# Tuning a nanobody against a peptidyl-prolyl isomerase

The target, a peptidyl-prolyl cis-trans isomerase: MRSFITLLCSLTALTFSACQSSSQSTKSAAEPKESSSQVEAPIVTDIDIALYTSAGVIEAKLYASKTPVTVANFLNLAQRGYYNGLRFHRVIPDFMIQGGDPYGTGAGGPGYRFEDEFHPALRHNRAGIFSMANAGPGTNGSQFFITHKATSWLDQRHSVFGEVTKGQSVVNKIRQGATIERIEILDSTDALFAQQARRIAAWNRVLVANGY

The starting binder, a 126-residue nanobody: EVQLQASGGGLVQAGGSLRLSCAASGRTSDILTVAWFRQAPGKEREFVTAIELRVDRTSYTDSVKGRFTISRDNAKNTVYLEMNSLKPEDTAVYYCATTLVIRAGSVSSEEAYNYWGQGTQVTVSS

Structure prediction before any mutation:
Amino acid sequence: MRSFITLLCSLTALTFSACQSSSQSTKSAAEPKESSSQVEAPIVTDIDIALYTSAGVIEAKLYASKTPVTVANFLNLAQRGYYNGLRFHRVIPDFMIQGGDPYGTGAGGPGYRFEDEFHPALRHNRAGIFSMANAGPGTNGSQFFITHKATSWLDQRHSVFGEVTKGQSVVNKIRQGATIERIEILDSTDALFAQQARRIAAWNRVLVANGY
Amino acid sequence: EVQLQASGGGLVQAGGSLRLSCAASGRTSDILTVAWFRQAPGKEREFVTAIELRVDRTSYTDSVKGRFTISRDNAKNTVYLEMNSLKPEDTAVYYCATTLVIRAGSVSSEEAYNYWGQGTQVTVSS
Repeated sequence: MRSFITLLCSLTALTFSACQSSSQSTKSAAEPKESSSQVEAPIVTDIDIALYTSAGVIEAKLYASKTPVTVANFLNLAQRGYYNGLRFHRVIPDFMIQGGDPYGTGAGGPGYRFEDEFHPALRHNRAGIFSMANAGPGTNGSQFFITHKATSWLDQRHSVFGEVTKGQSVVNKIRQGATIERIEILDSTDALFAQQARRIAAWNRVLVANGY
Repeated sequence: EVQLQASGGGLVQAGGSLRLSCAASGRTSDILTVAWFRQAPGKEREFVTAIELRVDRTSYTDSVKGRFTISRDNAKNTVYLEMNSLKPEDTAVYYCATTLVIRAGSVSSEEAYNYWGQGTQVTVSS
């Protein structure tokens, strides 16, 4: 039963205060040549991680240079401890392992959704691909999967964002219920998080509101 | 690139049975989940049942548990809905739907299904 009357009523009082001017108004003439600099943002490079699980360690490279929105989401959740203690709630032998649901049921997520991020160089063409689970176009949240083998029919339907660099044997022996203990970020996120700062701020407002 | 044909509807007396079929063509080996939804006159479309093909996991809405059974015939690329002990409130247009995505949401959510069949009418008279 859901019957909420949304009553949104706010009276905004506009007050204007007379401004007391500063007592200092000195201005030198000469303008420096430091006009609108065309300084390019720092180059975003790919970011290595170590995913510590109850079955062992999986090392991976996340493709921040190609899918920066998706990698920023994953790493922001990781640095906030969002994934700590979550399970691989869905494991299908010879296909993939899936985790990142705070409820462990497949129905959960971080409280926000974002667009798909497809890159032509990134495909489900081998074991160890990191890719986003979703509920249709533009419904990425926190759930992700790691492949046991090529799953090429998922191309252009799931955003690939990384690959295993060491520990595919750990991926292959993970069973349903195995846990993510923590995620260690092995490279700087500064360039990536600066690039994606507005998105991260919006996501963090939702995460804080939901107790993360 | 997946097409679905739903069939098997009709008129039946309360307490009777029907079997609906959802025949798939195209890239059928890539289908991960098949679901049935229904829409009664004047109501929103609602989830009935689903089968996750690689693990044979079935889900049912509460009002049909014990009366409806979803199953599949891989040789015919067809999913069936066996409906027993039908009630007048089961009267609706029934739709089958599929998805090829790794689901991150409820199996009952319409947005997760990329391909939809035409509806087939089921009418249960009292």

The site includes a largely hydrophobic pocket lined by the target's Phe95, Met96, Phe145, Leu154 and His158. Around it lie Ile92, Trp153, loops carrying Gly106, Asn134 and Ala135, and the positively charged Arg90, Arg113 and Arg157. The nanobody meets this surface with its binding loops, CDR1, CDR2 and CDR3. Numbering is sequential along each chain and follows no antibody scheme.

Every structure here is modeled, and every verdict on binding is a prediction drawn from those models, not a measurement.

## Step 1: Isoleucine in place of Arg54

In CDR2, the binder's Arg54 rests against the target's Ile92 and Phe95. With isoleucine there, the nanobody is predicted to bind worse, and the starting sequence remains the working design. The variant has no reliable modeled placement, so it is unclear why a hydrophobic residue fares poorly beside these hydrophobic neighbors.

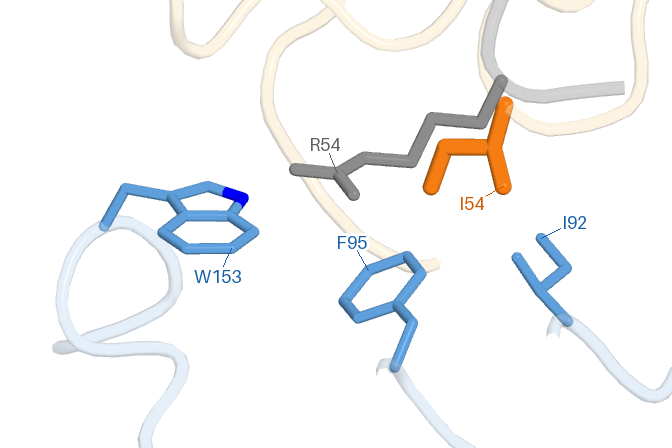
Isoleucine (orange) in place of Arg54 (gray), overlaid on the earlier pose, with the target's Ile92, Phe95 and Trp153 in blue. Throughout, dashed lines are the polar contacts of just the one model drawn; only those that persist from model to model count as bonds in the text.

## Step 2: Methionine in place of Asp30

The binder's Asp30, in CDR1, lies against the target's Trp153. Methionine offers a longer, uncharged side chain, and predicted affinity falls sharply. Its contacts cannot be assigned with confidence, but aspartate's charge or compactness may matter more than extra hydrophobic surface.

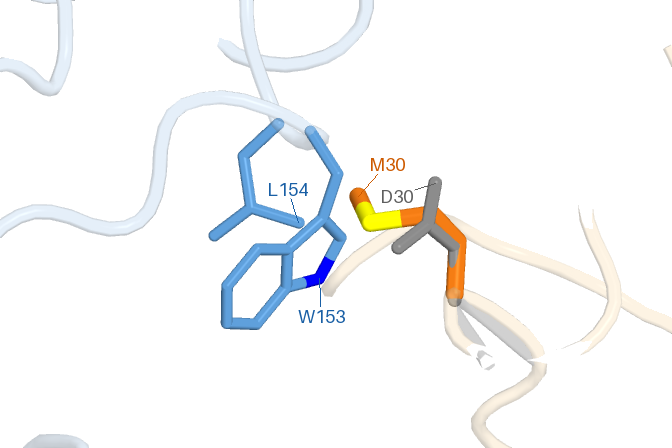
Methionine in place of Asp30, overlaid on the earlier pose beside the target's Trp153 and Leu154.

## Step 3: Asparagine in place of Asp30

Asparagine keeps roughly the shape of the aspartate touching the target's Trp153 but removes its charge. It makes a poorer predicted binder, though the loss is smaller than with methionine. Again the placement is uncertain. Together, the two substitutions suggest that both charge and shape count, and Asp30 stays.

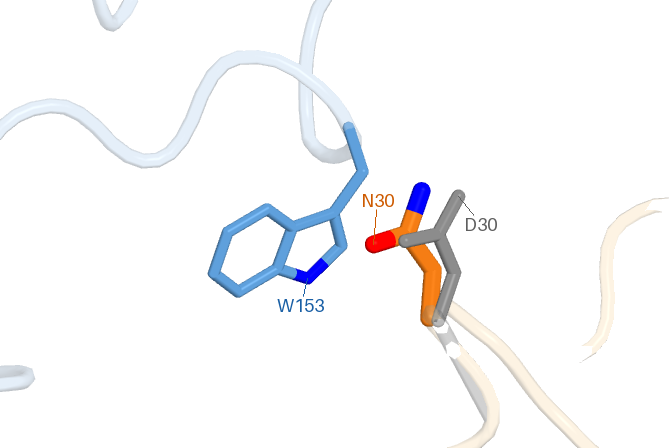
Asparagine in place of Asp30, overlaid on the earlier pose beside the target's Trp153.

## Step 4: Valine in place of Leu32

Also in CDR1, Leu32 touches the target's Phe95. Shortening it to valine is predicted to diminish binding greatly. No trustworthy arrangement emerges, though one plausible reading is that valine cannot reach the aromatic ring.

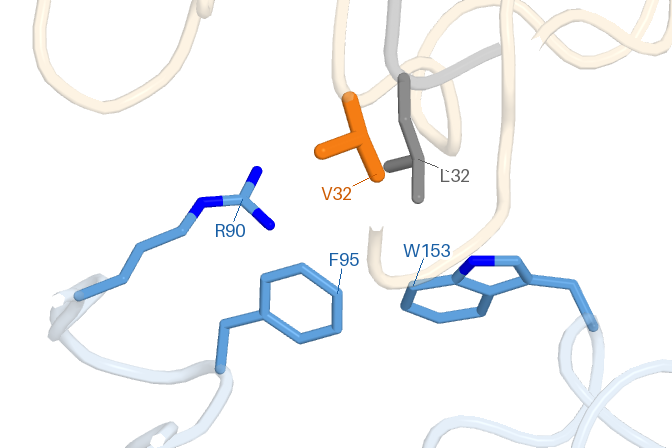
Valine in place of Leu32, with the target's Arg90, Phe95 and Trp153.

## Step 5: Tyrosine in place of Ile102

From CDR3, Ile102 reaches into the pocket, touching the target's Phe95, Met96, Gln98, Ala133, Phe145, Leu154 and His158. Its backbone hydrogen-bonds to the target's Asn134 and His158. The tyrosine variant is predicted to bind far worse and cannot be placed reliably. A large ring with a polar tip probably asks too much of this space.

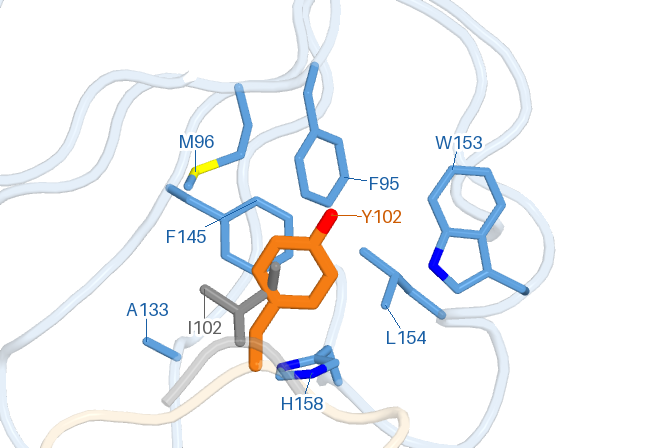
Tyrosine in place of Ile102, overlaid on the earlier pose among the target's Phe95, Met96, Phe145 and His158.

## Step 6: Arginine in place of Gly105

The binder's Gly105, in CDR3, shares a backbone hydrogen bond with the target's Gly106. Arginine adds a long, positive side chain. Predicted affinity rises, and this variant becomes the working design.

Arg105 keeps the backbone bond and leans on the target's Ala135, while the binder's Val101 gains contact with the target's Arg157. These additions may outweigh several apparent costs. The binder's Arg105 and Arg103 now sit near like charges, the target's Arg113 and Arg90 respectively. The binder's Glu111 also loses its salt bridge to Arg113, and its Ala112 loses both contact and a backbone bond with Ala135.

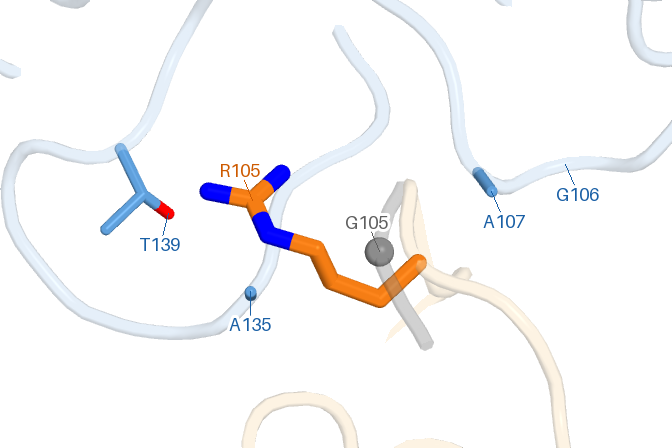
Arginine in place of Gly105, with the target's Gly106, Ala107, Ala135 and Thr139.

## Step 7: Glycine in place of Ser106

In the working design, the binder's Ser106 also bonds backbone to backbone with the target's Gly106. Removing its side chain is predicted to diminish binding, so serine stays. The hydrogen bond survives, leaving the contacts with no explanation to offer. Glycine may simply make the loop too flexible.

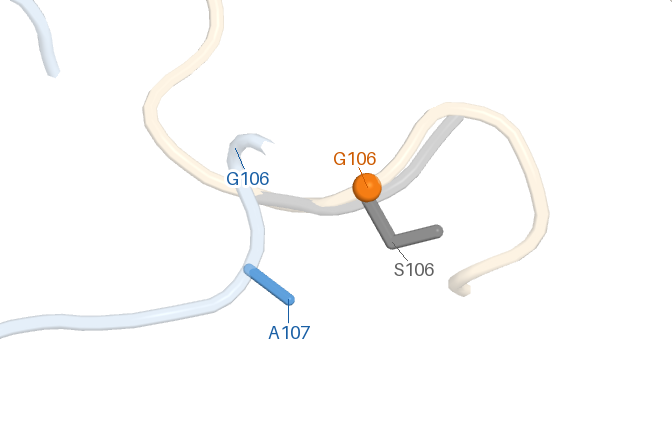
Glycine in place of the binder's Ser106, with the target's Gly106 and Ala107.

## Step 8: Histidine in place of Ile102

This substitution puts a polar ring where the binder's isoleucine nestles among the target's Phe95, Met96 and Leu154. The result is a much poorer predicted binder with no dependable placement. Histidine is smaller than tyrosine, but both are flat and carry polar groups, which may suit the pocket badly.

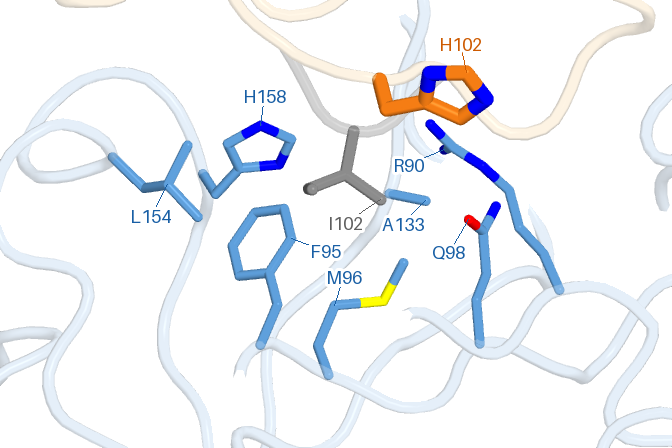
Histidine in place of Ile102, overlaid on the earlier pose among the target's Phe95, Met96, Gln98 and His158.

## Step 9: Isoleucine in place of Arg54, alongside Arg105

The substitution from step 1 returns in a working design where the binder's Arg54 touches the target's Phe95 and Trp153. This time it is predicted to boost binding, and it is carried forward with Arg105.

Ile54 keeps only the Phe95 contact, and the binder's Ile102 no longer touches the target's Ala133, so contacts alone do not explain the gain. Perhaps Arg105 shifts how the nanobody sits, or makes shedding a positive charge more useful against this arginine-rich site.

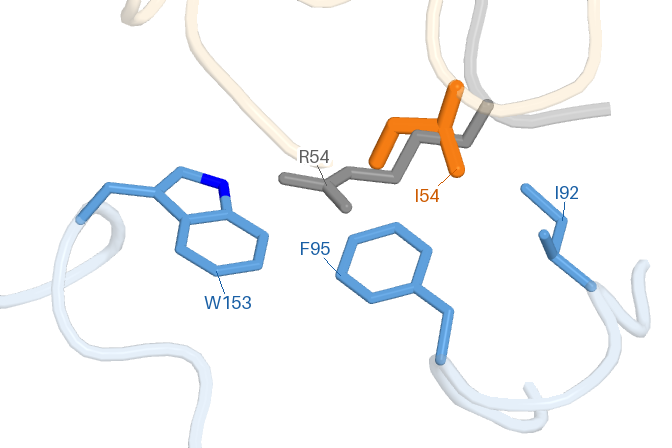
Isoleucine in place of Arg54, with the target's Ile92, Phe95 and Trp153.

## Step 10: Phenylalanine in place of Arg105

The binder's Arg105 bonds to the target's Gly106, touches Ala135 and lies near Arg113. With neutral, aromatic phenylalanine there, predicted affinity falls steeply. The backbone bond and the Ala135 contact both persist, and the like-charge pairing is gone, so the contacts do not account for the loss. Arginine's flexible chain and water-friendly tip may fit this spot better than a rigid ring.

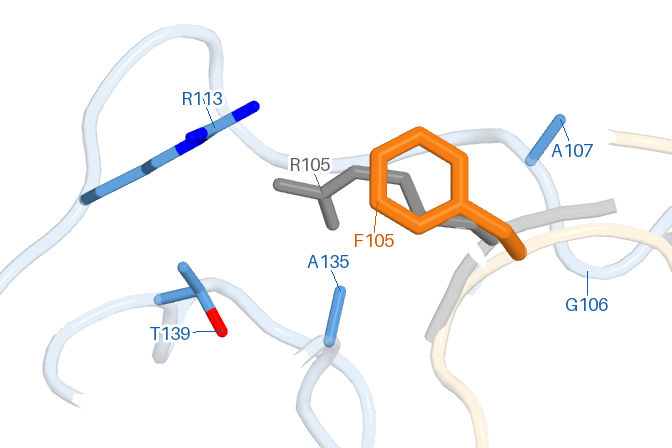
Phenylalanine in place of Arg105, with the target's Gly106, Arg113 and Ala135.

## Step 11: Alanine in place of Val101

In CDR3, Val101 sits against the target's Arg157 and His158. Trimmed to alanine, the nanobody is predicted to bind far worse, and its position on the target becomes uncertain. Valine's branched side chain may both fill space and steady the loop beside the pocket.

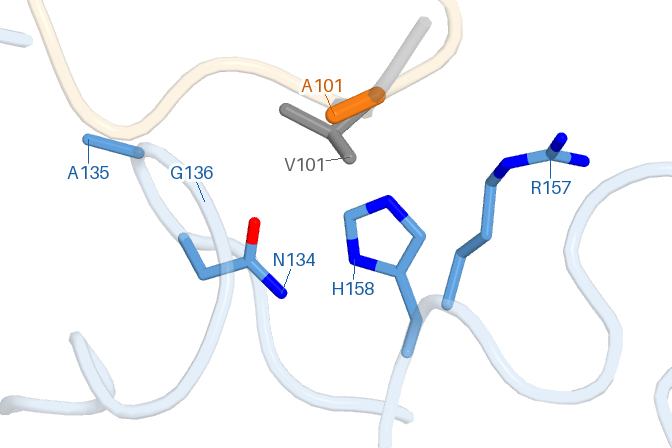
Alanine in place of Val101, with the target's Asn134, Ala135, Arg157 and His158.

## Step 12: Glutamine in place of Val101

Glutamine brings a longer, polar side chain to valine's spot against the target's Arg157 and His158. It too yields a far poorer predicted binder.

Gln101 touches Arg157 but loses His158, and the interface rearranges. The binder's Asp30, which by now forms a salt bridge with Arg157, leaves it for the target's Trp153, and the binder's Ala104 loses a hydrogen bond to the target's Gln143. New contacts from the binder's Leu32 and Ile54 to the target's Phe95 and Ile92, respectively, apparently do not compensate. As with alanine, valine's particular shape seems to be missed.

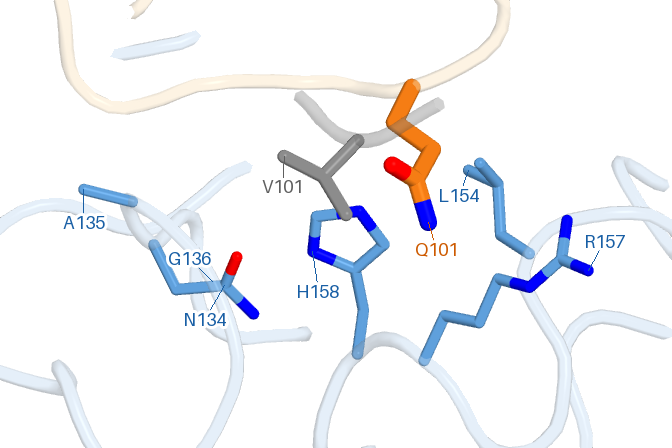
Glutamine in place of Val101, with the target's Leu154, Arg157 and His158.

## Step 13: Leucine in place of Ile102

The binder's Ile102 still contacts the target's Phe95, Met96, Phe145, Leu154 and His158. Leucine has the same size and similar hydrophobicity but branches one carbon farther out. Predicted affinity falls sharply, and the model finds no convincing placement. This suggests that hydrophobicity is not enough, and that the pocket or the loop's conformation depends on where the side chain branches.

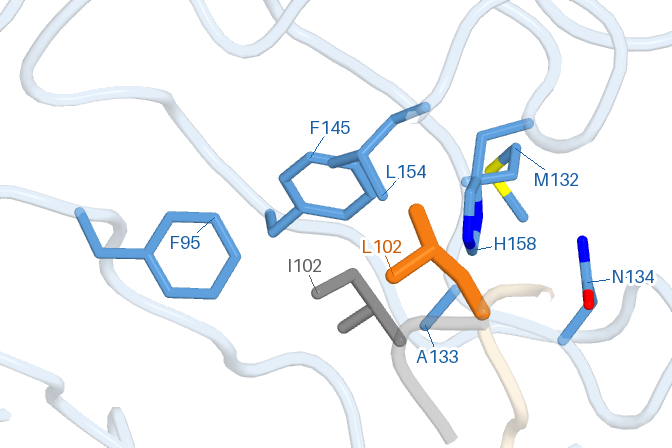
Leucine in place of Ile102, overlaid on the earlier pose among the target's Phe95, Phe145, Leu154 and His158.

## Step 14: Isoleucine in place of Leu100

The reverse exchange comes at CDR3's Leu100, which lies against the target's Arg157. The variant is predicted to bind worse. Ile100 still reaches Arg157, but the neighboring Val101 no longer does, so branching close to the backbone may nudge the loop out of position.

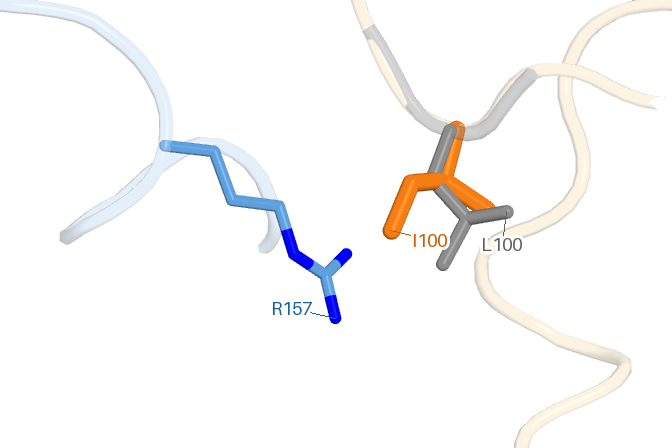
Isoleucine in place of Leu100, with the target's Arg157.

## Step 15: Glutamate in place of Ile102

Glutamate introduces a negative charge where the binder's Ile102 meets the target's Phe95, Phe145 and their pocket neighbors. It is predicted to diminish binding severely, and isoleucine stays. The new contacts are uncertain, but burying a charge among hydrophobic side chains is likely to be costly.

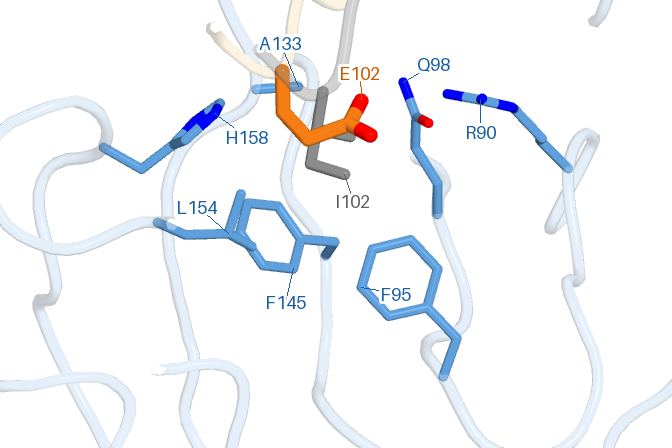
Glutamate in place of Ile102, overlaid on the earlier pose among the target's Arg90, Phe95, Phe145 and His158.

## The final design

The best design overall is the one from step 9: EVQLQASGGGLVQAGGSLRLSCAASGRTSDILTVAWFRQAPGKEREFVTAIELIVDRTSYTDSVKGRFTISRDNAKNTVYLEMNSLKPEDTAVYYCATTLVIRARSVSSEEAYNYWGQGTQVTVSS

It carries isoleucine in place of Arg54 and arginine in place of Gly105. It is predicted to bind far better than the starting nanobody, although confidence in its modeled interface is only moderate.

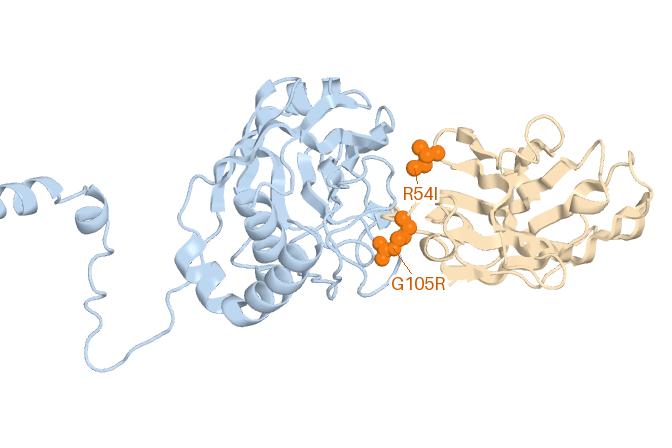
The final complex, with the target in pale blue, the binder in pale orange, and the binder's Ile54 and Arg105 side chains as orange spheres.

## What this target wants from a binder

The predictions favor an interface centered on CDR3, with isoleucine at position 102 filling the hydrophobic pocket. Beside it, they prefer Leu100 and Val101 against the target's Arg157, with valine also reaching His158. The backbone of binder residues 102 to 106 adds hydrogen bonds to the target's Gln98, Gly106, Asn134, Gln143 and His158. Along that stretch, arginine is favored over glycine or phenylalanine at 105, and serine over glycine at 106.

In CDR1, the models favor leucine over valine at 32 and a short, acidic residue at 30, which ends up paired with the target's Arg157. In CDR2, Glu52 pairs with the target's Arg90 and Val55 touches its Ile92, though neither is varied here. Isoleucine at 54 is favored only once Arg105 is present, so a substitution can deserve another try after the design changes.

The predictions argue against rings, a negative charge or even altered branching at 102, against a smaller or a longer, polar residue at 101, and against neutralizing 30. Even exchanges between leucine and isoleucine lower predicted affinity in CDR3, so shape appears to matter here alongside chemistry.